The starting design is a 114-residue nanobody set against a mostly helical patch of a bacterial SCP2 domain-containing protein.

Target: MAKLDVFSEAWCRAWEDKVKASKDFAVYNKGWQGDIGCVMLKDPAANVAEDQYLYLDFEDGVVNGIRMVDKETAENSKFVISGPYVRWKQVANRELDAVKGMMQGKLKLKGNLPYVVKYLKGVQESIRCLTEVDSKFPDD

Starting design: QVQLQESGGGLVQAGGSLRLSCAASGSLANVDFTGWYRQAPGKQREFVAISIEDATAYAGSVKGRFTISRDNAKNTVYLQMNSLEPEDTAVYYCNVLLDGVQYWGQGTQVTVSA

A model of the two together, with the target as the first chain:
Amino acid sequence: MAKLDVFSEAWCRAWEDKVKASKDFAVYNKGWQGDIGCVMLKDPAANVAEDQYLYLDFEDGVVNGIRMVDKETAENSKFVISGPYVRWKQVANRELDAVKGMMQGKLKLKGNLPYVVKYLKGVQESIRCLTEVDSKFPDD
Amino acid sequence: QVQLQESGGGLVQAGGSLRLSCAASGSLANVDFTGWYRQAPGKQREFVAISIEDATAYAGSVKGRFTISRDNAKNTVYLQMNSLEPEDTAVYYCNVLLDGVQYWGQGTQVTVSA
């Protein structure tokens, strides 16, 4: 049984399906407006040769999509969260809370931080859902 | 359910300091965040400070002057306000998030005279 390569289409769909199935996410993300671009800066030493761009289309507790996108799509999102690959791996493994990471400057946020913090539980639940995906990181 | 009661507001001259307290009716150990907002007359309620465990963030207008903290043994959140300016005049509200639900205090008036 093969793990899903992180940054693959199959990985995005598996994660999306887990978040869609989460009743807790639907409750915690209720009222959320705005798409989210994630910028994962390259790290050749970790086998991430190029920057990776992820797009999270959440709206009012509904998951419209999780997909890999181009730089322009990610960076034109309502909220843009950027940082080195290693920080994103720490988030995915629940070693770094994404919202705390934004507050501490470990991830950079373009967008309204107090708005994001209001939905802290929704952010945390979406990452908890990712832990249910059998992920293969580039540097495993 | 959590009830919050602010105290420590009052009249202070510009350049002065105040420490606001927010007593919680229950434990703060498991809250998702604690925070402070304020509302000046005729304005919308605005963000002042937030804390998630050891991480903090501040509105740009108060950064370096205000400090959020808490004492879990006393179930109390604090806002230390230094170098106060007339523009800080507002009703200050304590705020917590618990299990995805926000709770608010009744507010305490801070008035900074020139």

Numbering is sequential along each chain, without an antibody scheme. All structures and binding outcomes here are computed, not measured.

The binder's CDR2 makes most of the contacts. Its I52 rests on target V99, K100, M103 and L120, while its E53 and D54 form salt bridges with target K100. In CDR1, D32 pairs with target K121 and F33 lies against target V117. Framework F47 meets target P114, and Q102 in CDR3 meets target K118. Each step alters the parent, meaning the best design so far. Substitutions always refer to the binder.

## Step 1: D54N+A55E

Binder D54 pairs with target K100, and binder A55 sits against target K100, M103 and Q104. With D54N+A55E, predicted binding is greatly weakened relative to the parent. The glutamate keeps the alanine's contacts and adds a hydrogen bond to target Q104, but the neutral asparagine finds no steady partner. The lost salt bridge may outweigh that gain.

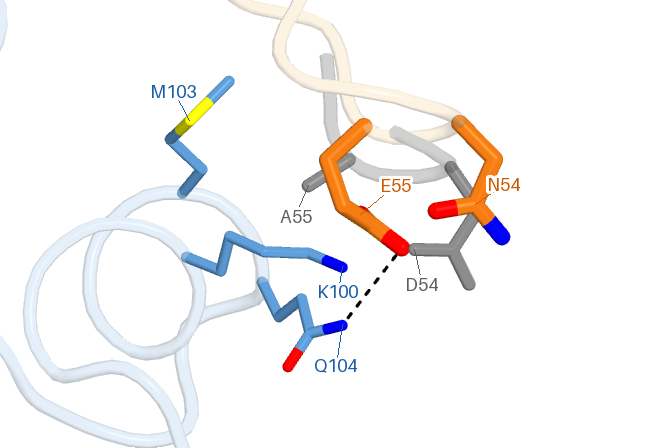
D54N+A55E near target K100, M103 and Q104, with old side chains gray, new ones orange and target residues blue. Each close-up shows one of several predicted models, with close polar atoms joined by dashes; the text follows the consensus of the predictions, so the two can differ.

## Step 2: I52M+E53I+L97I

Binder I52 fills a largely hydrophobic patch, E53 pairs with target K100, and binder L97 only grazes the target. The I52M+E53I+L97I variant is predicted to bind far more weakly than the parent. Methionine misses target V99 and L120, and both salt bridges to target K100 disappear. New backbone hydrogen bonds and extra packing by binder F33 apparently cannot compensate.

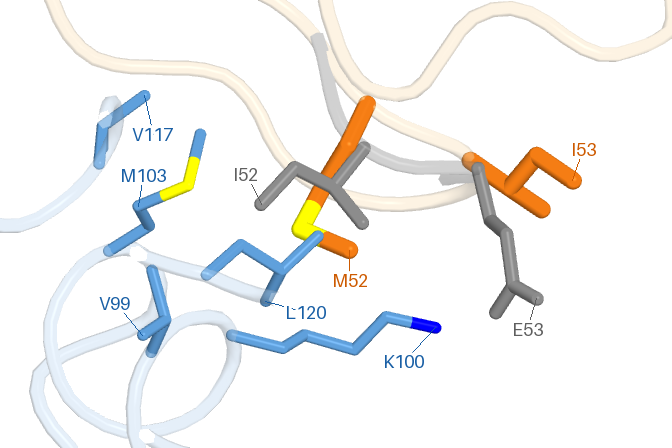
I52M and E53I near target V99, K100, M103 and L120.

## Step 3: I52V+D54F+D99V

Binder I52 and D54 both meet target K100, while binder D99 brushes target Y28. Swapped into the parent, I52V+D54F+D99V severely impairs predicted binding. The shortened residue 52 reaches only target M103. Phenylalanine gains packing, but the salt bridges to target K100 and K121 all vanish, which probably explains much of the decline.

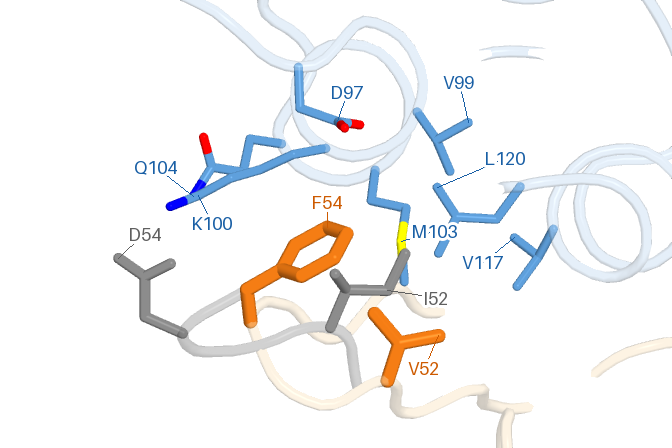
I52V and D54F near target D97, K100, M103 and L120.

## Step 4: F33A+I52Y

Binder F33 lies on target V117, and I52 on target V99, K100, M103 and L120. Between the parent and F33A+I52Y, the better predicted binder is the variant, which becomes the parent.

Tyrosine keeps the isoleucine's contacts and hydrogen-bonds to target D97 and Q124. A ring with a polar tip plausibly suits this hydrophobic patch with polar edges. Alanine scarcely reaches target V117 but may make room, and binder D99 gains a salt bridge to target K121. The two substitutions' contributions cannot be separated.

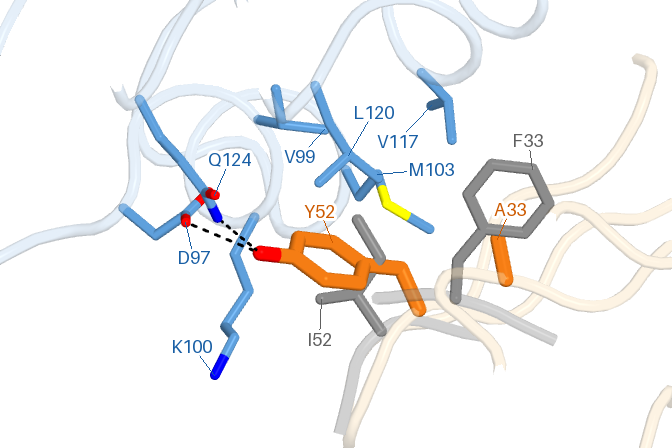
F33A+I52Y near target D97, V117, L120 and Q124.

## Step 5: D32T+I50Y

Binder D32 pairs with target K121, and I50 contacts target V117. The D32T+I50Y variant shows sharply reduced predicted binding. Tyrosine still meets target V117, whereas threonine trades the salt bridge for packing on target L120. Lost charge is a likely cause, though the bulkier ring may contribute.

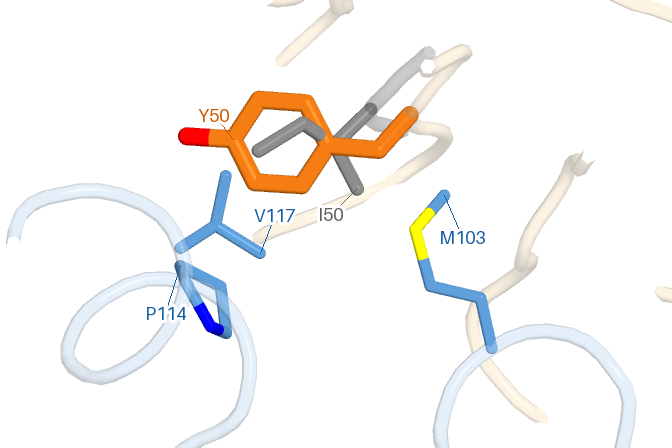
I50Y near target M103, P114 and V117.

## Step 6: Y52H+T56I+A57G

Binder Y52 supplies packing and hydrogen bonds, T56 skims target M103, and A57 rests on it. Under Y52H+T56I+A57G, predicted binding weakens relative to the parent. Histidine loses both hydrogen bonds and the packing on target D97 and V99, probably because it is shorter. Glycine nearly lets go of target M103, and isoleucine stays peripheral.

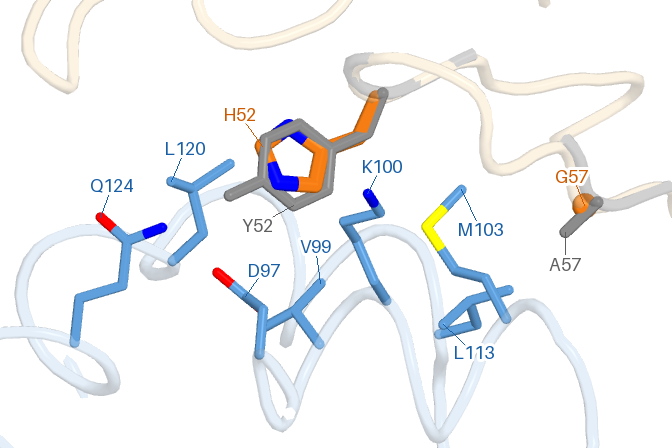
Y52H and A57G near target D97, V99, M103 and Q124.

## Step 7: I50M+T56I

Binder I50 touches target V117, and T56 lies just within reach of target M103. The I50M+T56I design is expected to bind about as strongly as the parent, which stays. Methionine spreads across target M103, P114 and V117, while residue 56 remains marginal. This surface seems to accept a flexible hydrophobic chain without rewarding the added contacts.

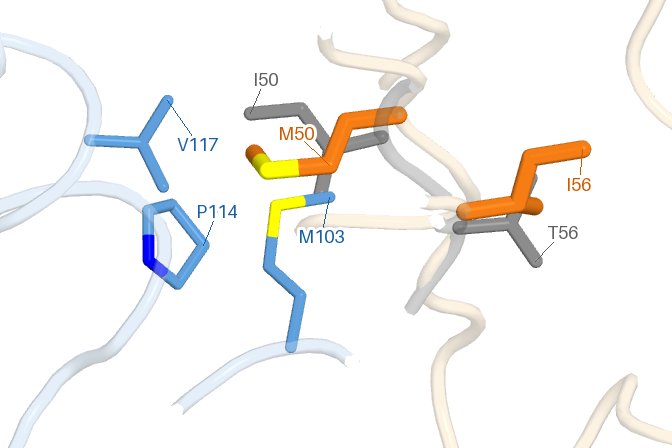
I50M+T56I near target M103, P114 and V117.

## Step 8: L97D+G100A

Binder L97 now lies against target V117 and K118, and binder G100 grazes the latter. Introducing L97D+G100A leaves predicted binding essentially unaltered, and the parent is kept. Aspartate retains only the contact with target K118, without a salt bridge, while alanine reaches target Y119. A small loss and a small gain may cancel.

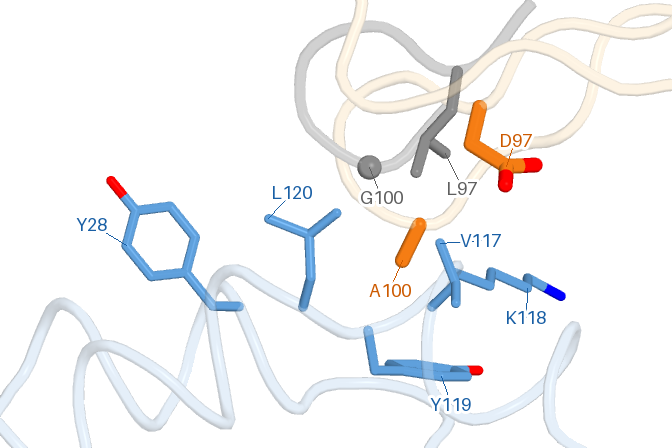
L97D+G100A near target V117, K118 and Y119.

## Step 9: L28I+A33L+L97N

Binder L28 has no steady contact, A33 grazes target V117, and binder L97 covers target V117 and K118. Set against L28I+A33L+L97N, the parent is by far the better predicted binder. Leucine 33 reaches target V117, but asparagine hardly touches the target, and binder Y52 loses its hydrogen bond to target D97 and its packing on target V99. Bulk at 33 may displace the tyrosine.

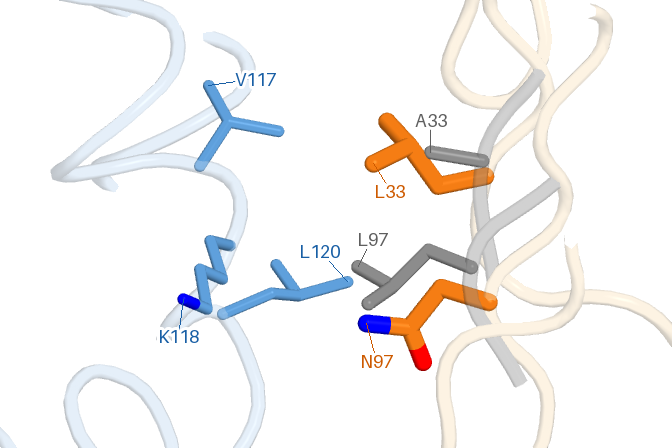
A33L and L97N near target V117, K118 and L120.

## Step 10: A33N+S51T

Binder A33 and S51 make only glancing contact, with target V117 and M103 respectively. The A33N+S51T variant shows much lower predicted binding. Asparagine now presses on target V117, and threonine stays marginal. A polar amide beside valine may be costly to bury, but the contacts do not explain so large a drop.

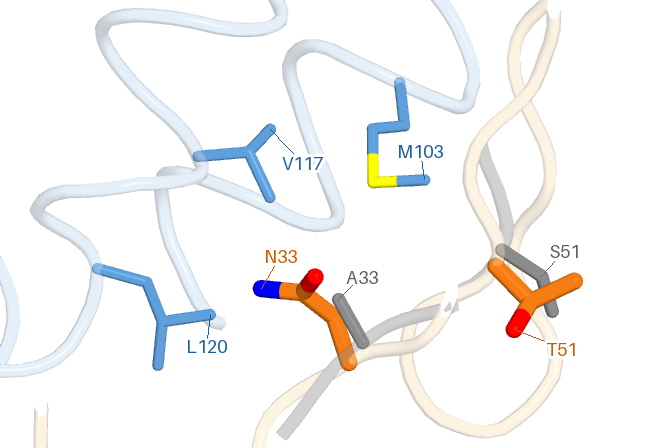
A33N+S51T near target M103, V117 and L120.

## Step 11: Y52S+D99E

Binder Y52 spans its patch from target M103 to Q124, and binder D99 pairs with target K121. For Y52S+D99E, the prediction is greatly weakened binding. Serine touches only target M103, presumably too short to place its hydroxyl where tyrosine does. Glutamate loses the salt bridge despite keeping the charge, so geometry may matter too.

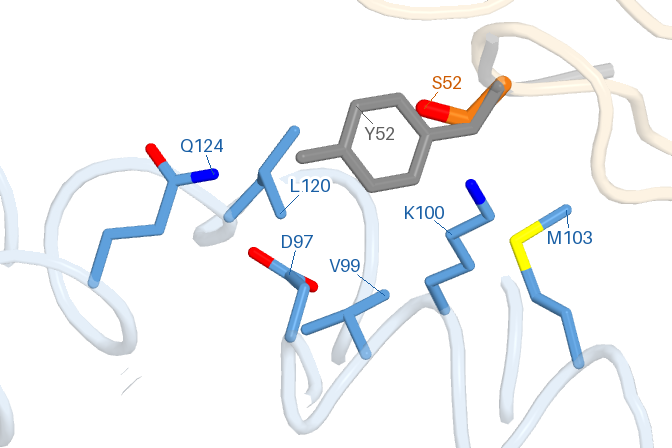
Y52S near target D97, M103, L120 and Q124.

## Step 12: A55Y+D99Y

Binder A55 nestles against target K100, M103 and Q104, and binder D99 holds target K121. The A55Y+D99Y design is predicted to bind far more weakly than the parent. No reliable bound arrangement emerges, so new contacts cannot be read. Crowding at 55 and lost charge at 99 are both plausible causes.

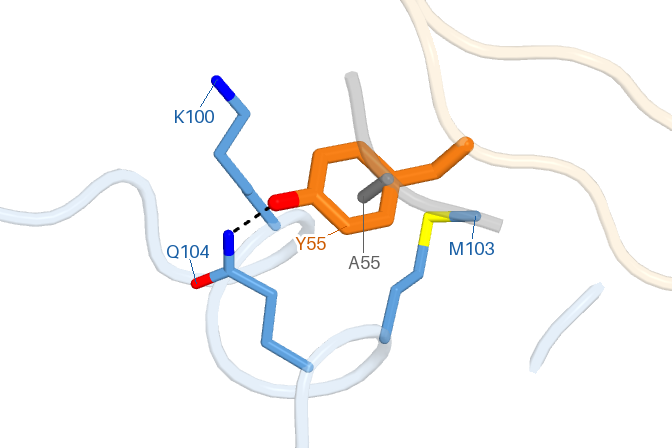
A55Y with target K100, M103 and Q104.

## Step 13: D32S+Y52F+L97F

Binder D32 pairs with target K121, Y52 hydrogen-bonds to target D97 and Q124, and binder L97 meets target V117 and K118. Placed in the parent, D32S+Y52F+L97F badly impairs predicted binding. Phenylalanine 52 preserves the packing but lacks the hydroxyl, serine loses the salt bridge, and phenylalanine 97 meets only target K118. Packing alone seems unable to replace the polar interactions.

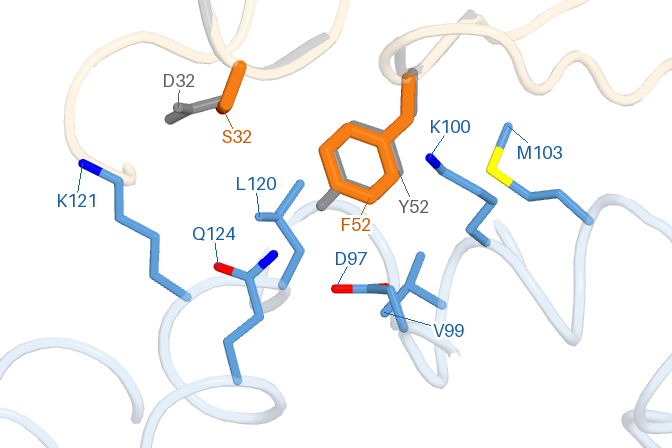
D32S and Y52F near target D97, K121 and Q124.

## Step 14: L97I+G100Q+Q102D

Binder L97 touches target V117 and K118, while binder G100 and Q102 now only skim that lysine. Of the parent and L97I+G100Q+Q102D, the stronger predicted binder is the variant, and it is carried forward.

Isoleucine keeps the leucine's contacts, glutamine lies against target Y28 and Y119, and aspartate forms a salt bridge with target K118. Binder I50 also gains target P114. The benefit probably comes from wider CDR3 coverage and another paired lysine, though no substitution is tested alone.

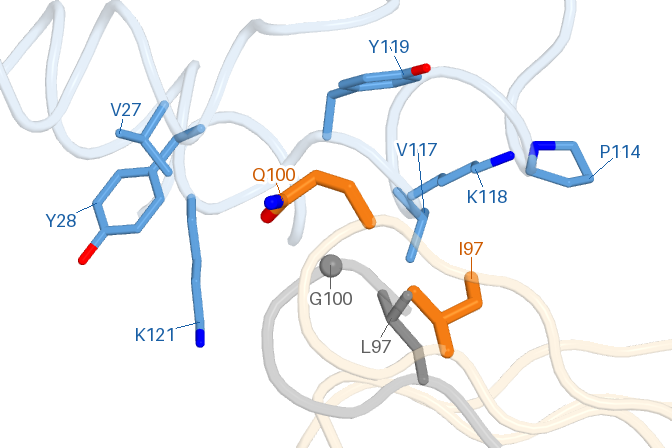
L97I and G100Q near target Y28, V117, K118 and Y119.

## Step 15: D54E+A57M+D102P

Binder D54 and D102 pair with target K100 and K118 respectively, and A57 rests on target M103. The D54E+A57M+D102P variant shows reduced predicted binding. Glutamate preserves its salt bridge, and methionine adds target L113. Proline gives up the other bridge, while binder I97 leaves target V117 and binder Q100 leaves target Y119. Disruption of CDR3 is the likeliest explanation.

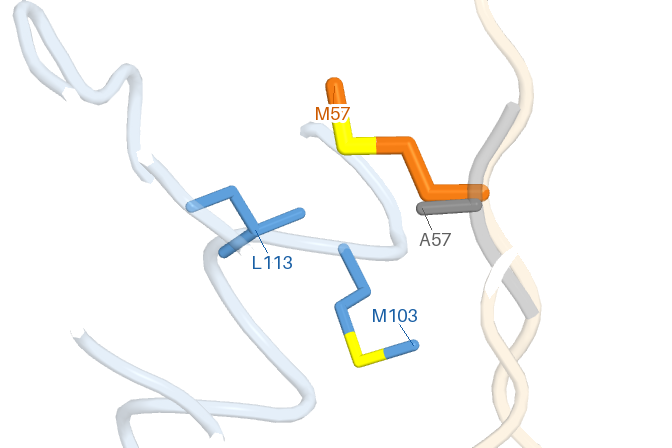
A57M near target M103 and L113.

## Step 16: D32A+D54F

Binder D32 and D54 form salt bridges with target K121 and K100 respectively. With D32A+D54F, predicted binding falls far below the parent's. Alanine just brushes target L120, phenylalanine has no lasting contact, and binder Q100 loses target Y119. Removing two acids from this lysine-rich surface probably accounts for the loss.

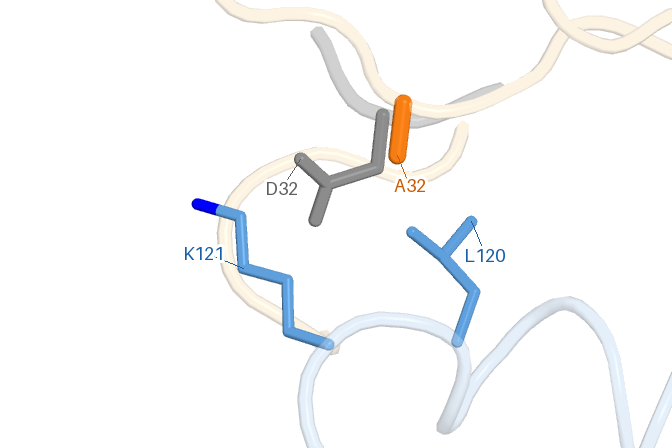
D32A near target L120 and K121.

## Step 17: T56M+A57W

Binder T56 grazes target M103, and A57 sits on it. The T56M+A57W design is expected to bind about as well as the parent, which is retained. Tryptophan extends over target M103, L113 and P114, while methionine stays peripheral. Position 57 appears to have room for bulk, with no evident benefit from filling it.

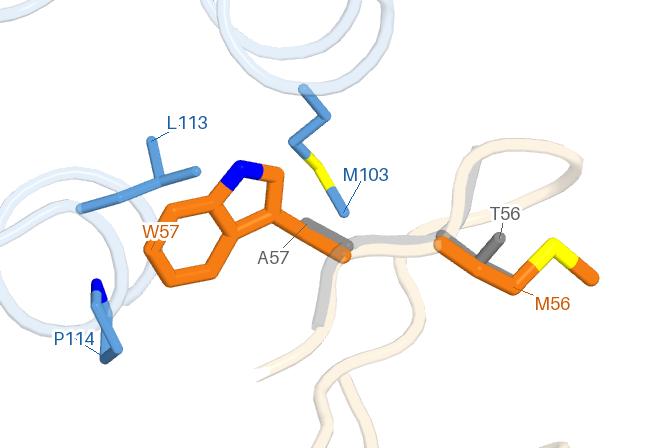
T56M+A57W near target M103, L113 and P114.

## Step 18: A33I+Y52E+A55S

Binder A33 skims target V117, Y52 fills its patch, and A55 touches target K100, M103 and Q104. Swapping in A33I+Y52E+A55S heavily impairs predicted binding. Isoleucine reaches target V117 and L120, but serine keeps only target M103. Glutamate gains a salt bridge to target K100 while losing the ring's packing and hydrogen bonds, suggesting that charge cannot replace them.

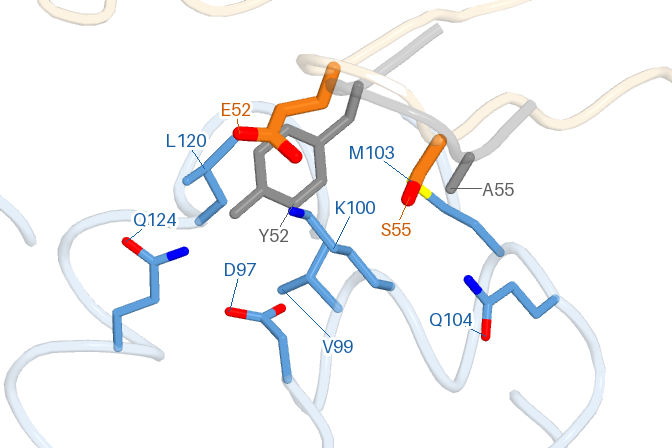
Y52E and A55S near target K100, M103, Q104 and L120.

## The resulting design

The best design comes from step 14 and carries F33A+I52Y+L97I+G100Q+Q102D. It is predicted to bind far better than the start, with a confidently modelled interface.

Final design: QVQLQESGGGLVQAGGSLRLSCAASGSLANVDATGWYRQAPGKQREFVAISYEDATAYAGSVKGRFTISRDNAKNTVYLQMNSLEPEDTAVYYCNVILDQVDYWGQGTQVTVSA

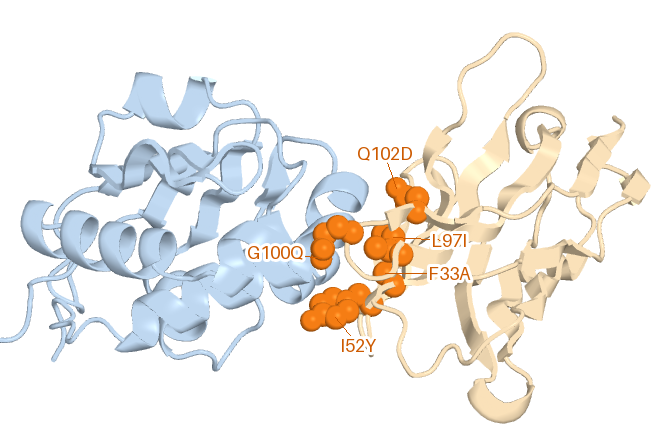
The whole final complex, with the target pale blue, the binder pale orange and side chains that differ from the start as orange spheres.

Because substitutions come in groups, lessons about single positions are inferences. The predictions favor tyrosine at binder position 52, with its ring on target V99, K100, M103 and L120 and its hydroxyl reaching target D97 and Q124. They also favor acids facing the target's lysines: binder E53 and D54 for K100, binder D32 and D99 for K121, and binder D102 for K118.

Around these, the favored design lays binder F47, I50 and I97 across target P114 and V117, and binder Q100 against target Y28 and Y119. It keeps alanine at binder positions 33 and 55. Binder positions 56 and 57 appear tolerant, but extra hydrophobic bulk there brings no predicted gain.

The predictions argue against replacing binder Y52, enlarging binder A33 or A55 around it, or trading a salt bridge for more packing. What they favor against this target is a well-seated tyrosine surrounded by acids that can reach the lysines.